The target is a DUF1738 domain-containing protein from Mucilaginibacter, possibly just one domain of it: MNNQTPSIDVYQIITNRIIEQLAQQVIPWRKPWTEAGHPQNLISKRPYTGINTWLLASMGYPQNYFLTWKQIHELGASVKKGEKGHIVIFWKYLEEQQHEGQGEPRTKALLRYYYVFNIAQCDNLPEVLTIPFDQYDIGRIGACDEIIERMPNCPSIKHVKQKAYYDPGKDVINMPKQGSFSTPESYYCTLFHELIHSTGHQSRLNRKGITEEANYASIPYSMEELIAEIGACYLNSVAGIIDKEFDNSVAYIKGWIEALRNDKRLIIFASGQAQRGVDYILNASSKQKKESVNDEVLRKK

The starting design is an 80-residue minibinder: MTLEEFEREFRKLMEEFEAGLRLNRADWEEIKKYNAGKGDGSAEAEENRREMREAFEELLAWFRYELENLLERYREALRQ

The predicted pose of the binder on its target:
């Protein structure tokens, strides 16, 4: 072993997993989970959020139910020979005593990880536990409109130019007219991307990539663009739509691989911020307090 | 599986295990500082220590499983 080789950390492990999938032309955030269900623990029913959604959903299991090693053992079950566990992360929050000049308590976040197994990787699971209890309804264009209508403080959506963008200064989204799109799904997928950008407005989540960057839209492969990409793909799965015209080109994949190689924290933070953007649009924050605030603590730094 | 494939997978497994060990050690040090500030005998301190022990046991169980699985796959390949 070369003792001059830098230690690998959890950020690098996760980032390497995503790069490996991209190199195999699998774009993890573009794997729909509408039919398999949002990844969750089989026993607790708690959803996996942020990067965990994509680490698990991208595996392509028929049902997105997962168990820890301890849970499998406690059920009297076992992992099938040759199966590998899937890494997930979580944050343990510690409430620190006090920081100088601060009116609010500070919370320290410890990044931890575990391995989980899909129910398809297990033998001898109780049959009643492997029967799906919940499935998402297959989404429609009506579901897309409901998502937009429910968004708190939604920006104005205009159709005055042939370019899709969010203008932070005016707090306006422009879309090409719907007739310019080959399908309604393409229109809504594009609109969801801009809606995620709009959550960064100072009146909403106040994201630096939106509030401090006058030309955020002209910065390719940025954190803000990855947030919008991941968040839009999440909303697509919620609505049950697929954009047939996704850019899955070699250039697209190589661009993200390079960005991830240059910033080992990018995928975890972008996925967490995308989750916050999605939660804002879906107006779901009250039901996911402790599990879904991971990145909020880190952002306050 | 070839020897080259085995060596590559073994190296990857060891890297992940070693990262887990470093993380566990770092988290333990942070938990010890936090517990000292809250009182080492408190219910919260005892729960934090239990969670740390459980996390370490999960890491070891996972590593043991993965290593045994890798060795078995290589041994089967040598027989064929």
């Amino acid at each position: 072993m070369n003792n001059q080789t830098p230690s690998i950390d959890v950020y690098q492990i996760i980032t390497n997993r995503i790069i490996e999938q991209l190199a195999q032309q699998v774009i993890p955030w573009r794997k729909p989970w509408t039919e398999a269900g949002h990844p969750q623990n089989l026993i607790s029913k708690r959803p996996y959020t942020g990067i965990n959604t994509w680490l698990l959903a991208s595996m392509g299991y028929p049902q997105n139910y997962f168990l820890t090693w301890k849970q499998i053992h406690e059920l009297g079950a076992s992992v099938k020979k040759g199966e590998k566990g899937h890494i997930v992360i979580f944050w343990k929050y510690l409430e620190e005593q006090q920081h100088e000049g601060q009116g609010e308590p500070r919370t320290k976040a410890l990044l931890r990880y575990y391995y989980v197994f899909n129910i398809a990787q297990c033998d001898n699971l109780p049959e009643v536990l492997t029967i799906p209890f919940d499935q998402y309804d297959i989404g429609r264009i009506g579901a897309c409109d409901e998502i937009i209508e429910r968004m708190p403080n939604c920006p104005s959506i205009k159709h005055v130019k042939q370019k899709a963008y969010y203008d932070p200064g005016k707090d306006v989204i422009n879309m090409p007219k719907q007739g310019s799109f080959s399908t309604p799904e393409s229109y809504y997928c594009t609109l969801f991307h801009e809606l995620i950008h709009s959550t960064g407005h100072q009146s909403r989540l106040n994201r630096k990539g939106i509030t401090e960057e006058a030309n955020y839209a002209s910065i390719p492969y940025s954190m803000e663009e990855l947030i919008a990409e991941i968040g839009a793909c999440y909303l697509n799965s919620v609505a049950g739509i697929i954009d047939k015209e996704f850019d899955n080109s070699v250039a697209y994949i190589k661009g993200w691989i390079e960005a991830l190689r240059n910033d080992k924290r990018l995928i975890i933070f972008a996925s967490g911020q995308a989750q916050r953007g999605v939660d804002y649009i879906l107006n779901a924050s009250s039901k996911q307090k402790k599990e879904s605030v991971n990145d909020e603590v880190l952002r306050k730094k | 599986m070839t020897l080259e494939e085995f060596e590559r997978e073994f190296r990857k497994l060891m890297e992940e295990f070693e990262a887990g060990l470093r993380l566990n050690r770092a988290d333990w040090e942070e938990i010890k500082k936090y517990n000292a500030g809250k009182g080492d005998g408190s219910a919260e301190a005892e729960e934090n220590r239990r969670e740390m022990r459980e996390a370490f046991e999960e890491l070891l169980a996972w590593f043991r499983y993965e290593l045994e699985n890798l060795l078995e796959r290589y041994r089967e390949a040598l027989r064929q």

The binder lays two helices across the site. Its first helix meets the target's N-terminal region, around I8, V10 and I13, and strand residues including L94 and L110 through Y115. Its second runs past the target's W69 and K70 to the loop from V79 to G85.

Every structure and outcome here comes from computation, with nothing measured at the bench. Each candidate makes one or two swaps in the template, the best binder so far, and is compared with it.

## Candidate 1: W62->F/E72->L

On the second helix, W62 rests against the target's Y115, and E72 forms a salt bridge with the target's K81. Swapping both is predicted to weaken binding greatly, and the binder has no reliable placement. A smaller ring may cover Y115 less well, and leucine cannot pair with lysine, but either swap could be responsible.

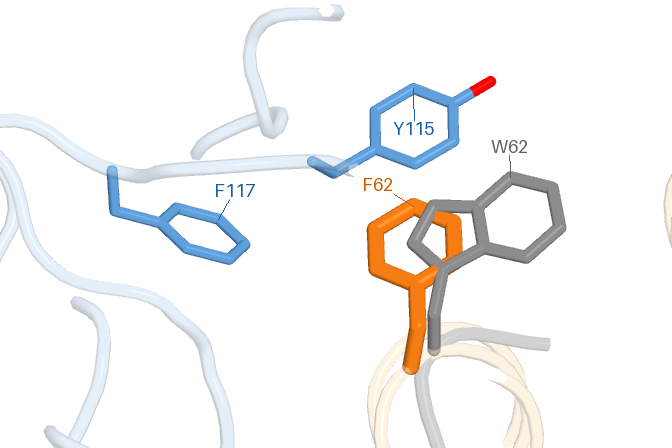
W62->F near the target's Y115 and F117, with the old side chain in gray, the new one in orange and target residues in blue. Dashes in these pictures mark polar contacts in a single prediction; the text counts only contacts that most of the models share.

## Candidate 2: E72->R

This swap reverses the charge that faces the target's K81. Predicted affinity decreases sharply, with no dependable pose. Arginine probably turns an attraction into a repulsion, and the loss of the acid may also have hurt the previous candidate.

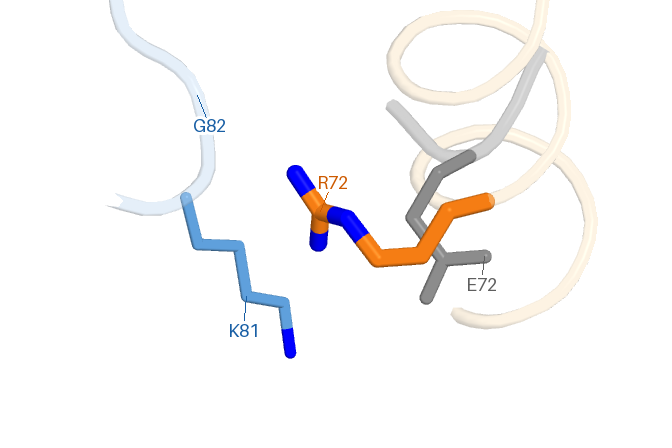
E72->R beside the target's K81 and G82.

## Candidate 3: E15->R/L23->G

Both positions lie on the first helix. E15 only grazes the target's I8, while L23 nestles among the target's V10, L111, R112 and Y113. The pair is predicted to weaken binding severely, leaving the pose uncertain. Glycine is the likelier culprit, since it removes a well-surrounded hydrophobic side chain and loosens the helix.

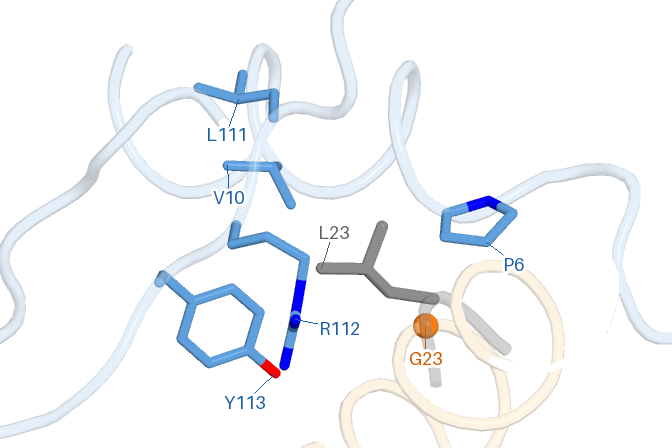
L23->G with the target's V10, L111, R112 and Y113.

## Candidate 4: Y34->N/E76->W

Y34 leans on the target's L94 and E95, and E76 pairs with the target's K81 at the other end of the site. Predicted affinity decreases steeply, and no convincing complex emerges. Losing the aromatic surface, the salt bridge or both could account for it.

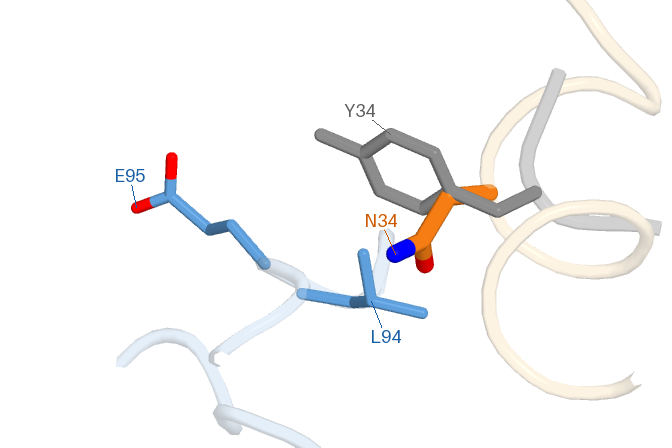
Y34->N overlaid on the template's pose, near the target's L94 and E95.

## Candidate 5: G37->R

G37, on the first helix, has no consistent contact with the target. With arginine here, predicted affinity is essentially unchanged, so the template stays. The new side chain hydrogen bonds to the backbone of the target's E95 and touches Q97. At this exposed edge, such contacts may only repay the cost of pinning down a flexible side chain.

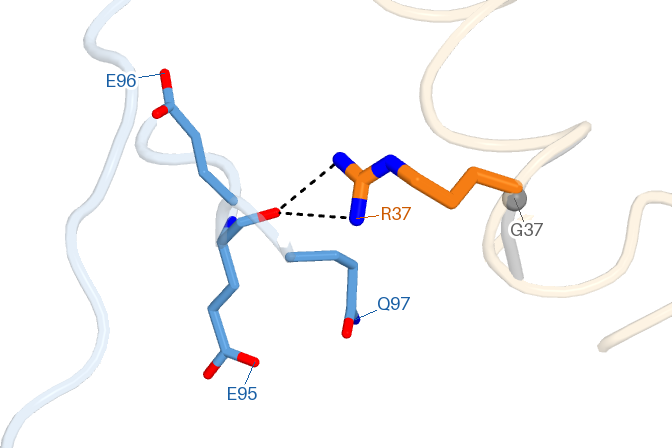
G37->R alongside the target's E95, E96 and Q97.

## Candidate 6: L23->I/Y34->F

These conservative swaps alter the leucine by the target's V10 and Y113 and the tyrosine by its L94. Together they are predicted to weaken binding. F34 keeps the old contacts and adds the target's E96. I23 keeps V10 and Y113 and gains D9, but leaves L111 and R112. The binder also loses its E9 salt bridge to the target's K84 and its E16 backbone hydrogen bond to Y113. Isoleucine's different branching may shift the helix, though the missing tyrosine hydroxyl could matter too.

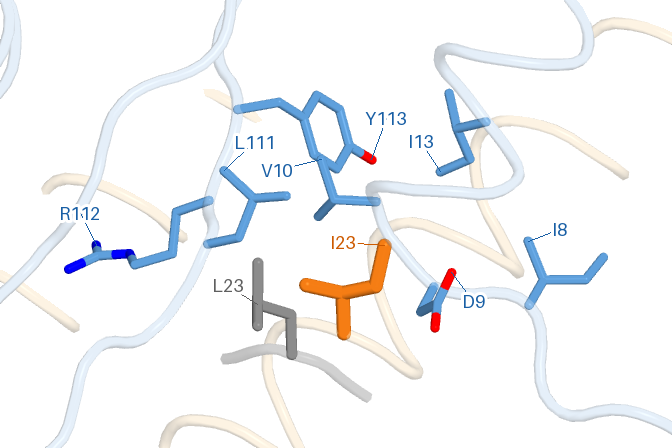
L23->I among the target's D9, V10, L111, R112 and Y113.

## Candidate 7: L23->F

Here only the leucine lying between the target's V10 and Y113 changes. The result is a large decrease in predicted affinity and no trustworthy pose. Phenylalanine is also hydrophobic, so the position seems to be selective for size and shape.

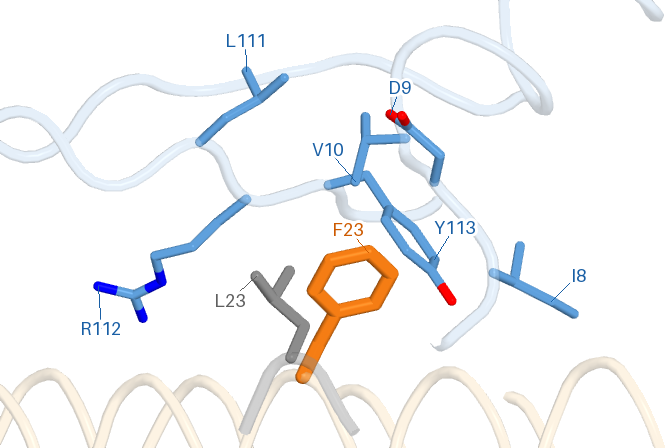
L23->F with the target's V10, L111, R112 and Y113.

## Candidate 8: L23->Y/E66->Q

The same leucine becomes tyrosine, while E66, which hydrogen bonds to the backbone of the target's G85, becomes an amide. This candidate is predicted to weaken binding greatly and does not settle into a clear pose. A poor fit for the ring would echo phenylalanine, leaving the effect of Q66 unknown.

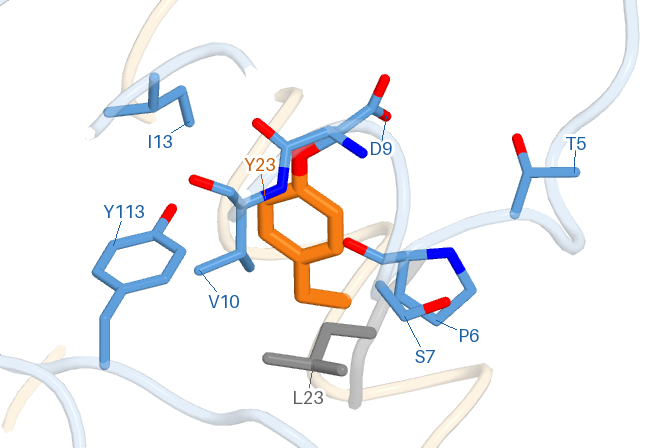
L23->Y near the target's D9, V10, I13 and Y113.

## Candidate 9: K12->I/E58->A

K12 forms a salt bridge with the target's E20 but also sits near its like-charged R17. E58 hydrogen bonds to the backbone of the target's K70. Predicted affinity decreases sharply, and the placement becomes unreliable. Each helix gives up a polar contact, and their shares cannot be separated.

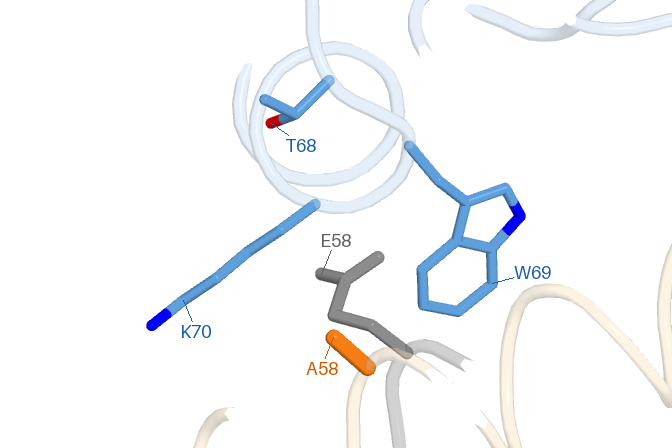
E58->A beside the target's T68, W69 and K70.

## Candidate 10: E16->K/Y65->I

E16 touches the target's I13, pairs with R17, and hydrogen bonds with Y113 and Y115. Y65 lies against the target's W69, V79 and F117 and hydrogen bonds to the backbone of K80 and E83. Changing both is predicted to weaken binding drastically, with no credible pose. Lysine may be repelled by R17, and isoleucine has neither tyrosine's reach nor its hydroxyl.

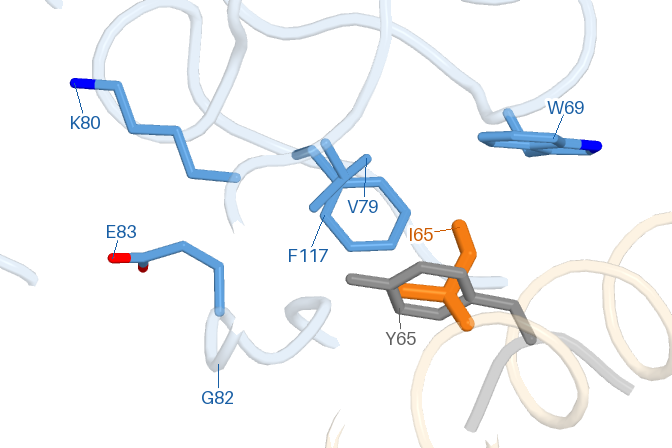
Y65->I among the target's W69, V79, K80, E83 and F117.

## Candidate 11: L23->A/Y65->A

Alanine replaces the leucine by the target's V10 and the tyrosine by its W69. A large decrease in predicted affinity follows, and the pose is undetermined. Methyl groups probably leave both patches poorly covered, though neither swap is tested alone.

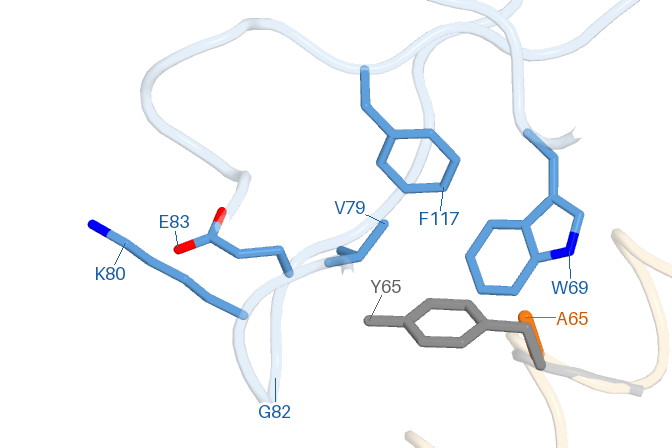
Y65->A overlaid on the template's pose, with the target's W69, V79, K80, E83 and F117.

## Candidate 12: D27->N/E54->D

D27, on the first helix, contacts the target's L110 and R112. E54, on the second, just brushes the target's K70. The pair is predicted to strengthen binding and becomes the new template. N27 stays against L110 and hydrogen bonds to the L111 backbone, while D54 forms a salt bridge with K70. An amide can both donate and accept hydrogen bonds, which suits a strand edge, and the shorter acid may meet the lysine at a better angle. Either could drive the gain, which comes despite the loss of the binder's E76 bridge to K81.

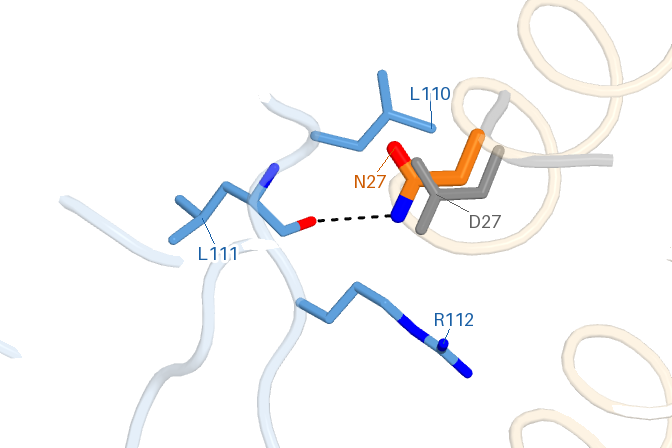
D27->N next to the target's L110, L111 and R112.

## Candidate 13: N27->E/E47->R

N27 now holds the backbone of the target's L111, and E47, on the second helix, has no lasting target contact. With these swaps, predicted affinity decreases. E27 gains a salt bridge to the target's R112 but gives up the backbone bond, and R47 finds no steady partner. The binder's I31 also leaves the target's L110. The backbone bond may be worth more than the charge pair, although an indirect effect of R47 remains possible.

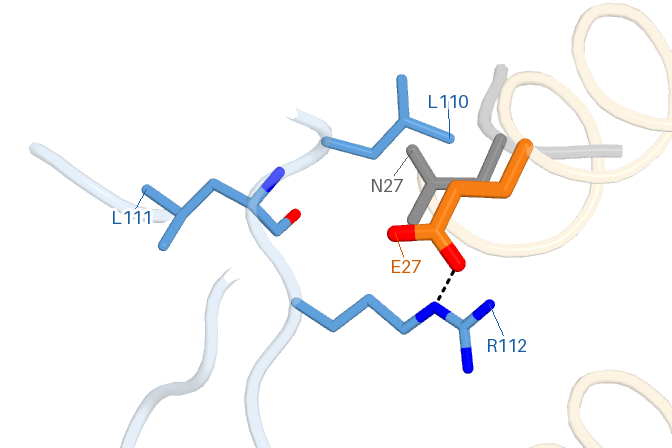
N27->E next to the target's L110, L111 and R112.

## Candidate 14: N69->D

In the template, the binder's N69 rests against the target's G82. Aspartate here is predicted to strengthen binding and joins N27 and D54 in the template. D69 hydrogen bonds to the G82 backbone. The binder's R73 also moves against the target's K81 and G82, and its E58 bonds to the target's T68. A carboxylate is a good acceptor for a backbone NH, and its charge probably suits a loop carrying K80, K81 and K84.

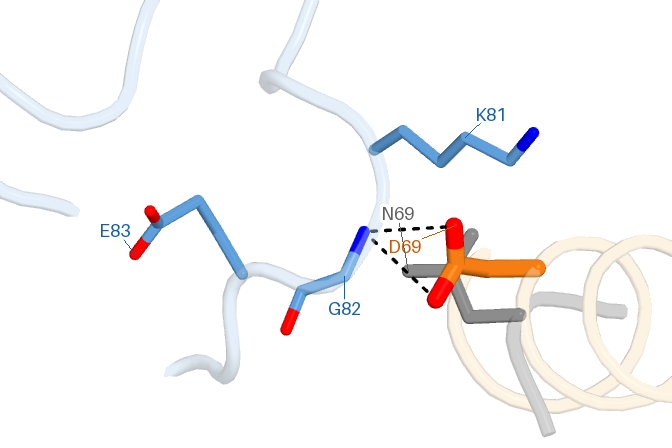
N69->D by the target's K81, G82 and E83.

## Candidate 15: G37->V

G37 still has no steady partner on the target. Valine is predicted to weaken binding. It finds no partner either, while the binder's distant E58 and R73 lose the contacts they just gained. Nothing local explains this, though a branched side chain might disturb the end of the helix where arginine does not.

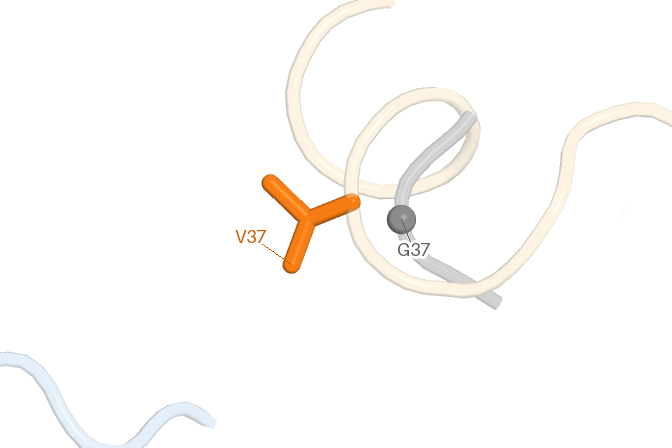
G37->V, with no target residue close enough to be drawn.

## Candidate 16: A55->L/A61->G

On the second helix, A55 hardly reaches the target's R112, and A61 sits against the target's W69. Predicted affinity increases, and both swaps are carried forward. L55 lies against R112, while G61 makes only glancing contact with W69. The binder's E58 now hydrogen bonds to the backbone of the target's W69 and K70, and the D54 bridge to K70, which comes and goes between models, is present. Leucine may fill a gap while glycine lets the helix settle closer, but neither is tested alone.

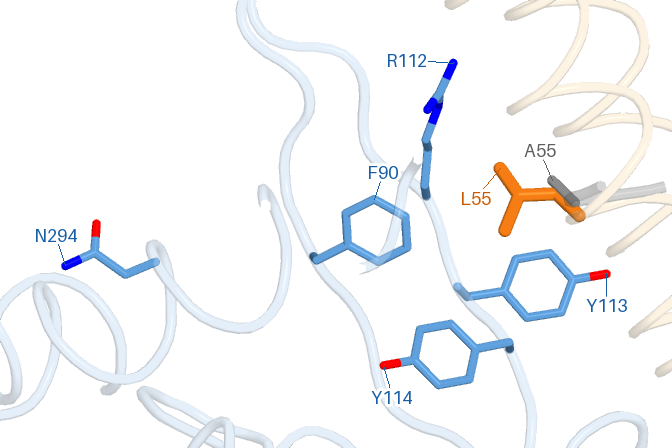
A55->L near the target's F90, R112, Y113 and Y114.

## Candidate 17: E30->M/E66->Y

E30 touches the target's L110 and forms a salt bridge with K108, though it is also close to the like-charged E96. E66 touches the target's K84 and bonds to the G85 backbone. Replacing both acids is predicted to weaken binding greatly. M30 retains only L110, whereas Y66 keeps the old contacts and adds F117. Removing negative charge near the target's lysines probably costs more than the added hydrophobic surface returns.

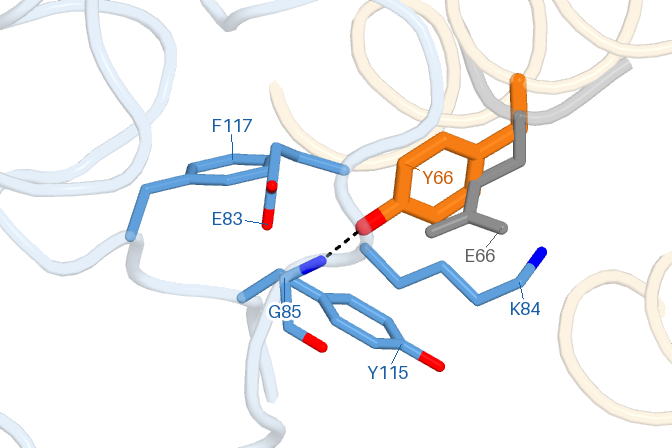
E66->Y among the target's E83, K84, G85, Y115 and F117.

## What the target wants

The best design is candidate 16, which carries D27->N/E54->D/A55->L/A61->G/N69->D. Its modelled interface is confident, and its predicted affinity is far higher than that of the starting design.

Its sequence is: MTLEEFEREFRKLMEEFEAGLRLNRANWEEIKKYNAGKGDGSAEAEENRREMRDLFEELLGWFRYELEDLLERYREALRQ

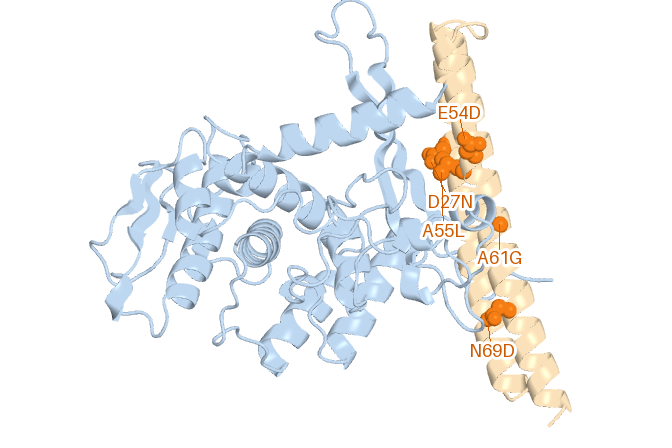
The final complex, with the target in pale blue, the binder in pale orange and the side chains that differ from the start as orange spheres.

The predictions favor leucine at binder position 23, against the target's V10 and Y113. Every candidate with a smaller, aromatic or differently branched residue there loses ground, although only phenylalanine is tested alone. They also favor keeping the binder's aromatic Y34, W62 and Y65, which cover the target's L94, Y115 and W69 respectively. That evidence comes from paired swaps.

Around these contacts, the predictions favor acids facing the target's lysines: the binder's E30 by K108, D54 and E58 by K70, and E66, D69 and E72 along the loop holding K81 and K84. Single swaps support D69 and E72 most directly. Side chains that bond to the target's backbone also appear useful, including N27 at L111, and L55 with G61 is favored as a pair.

The changes to avoid are a positive charge at binder position 72, valine at 37, and trading acids near the target's lysines for hydrophobic residues. As R37 and E27 show, a new contact does not by itself mean higher predicted affinity.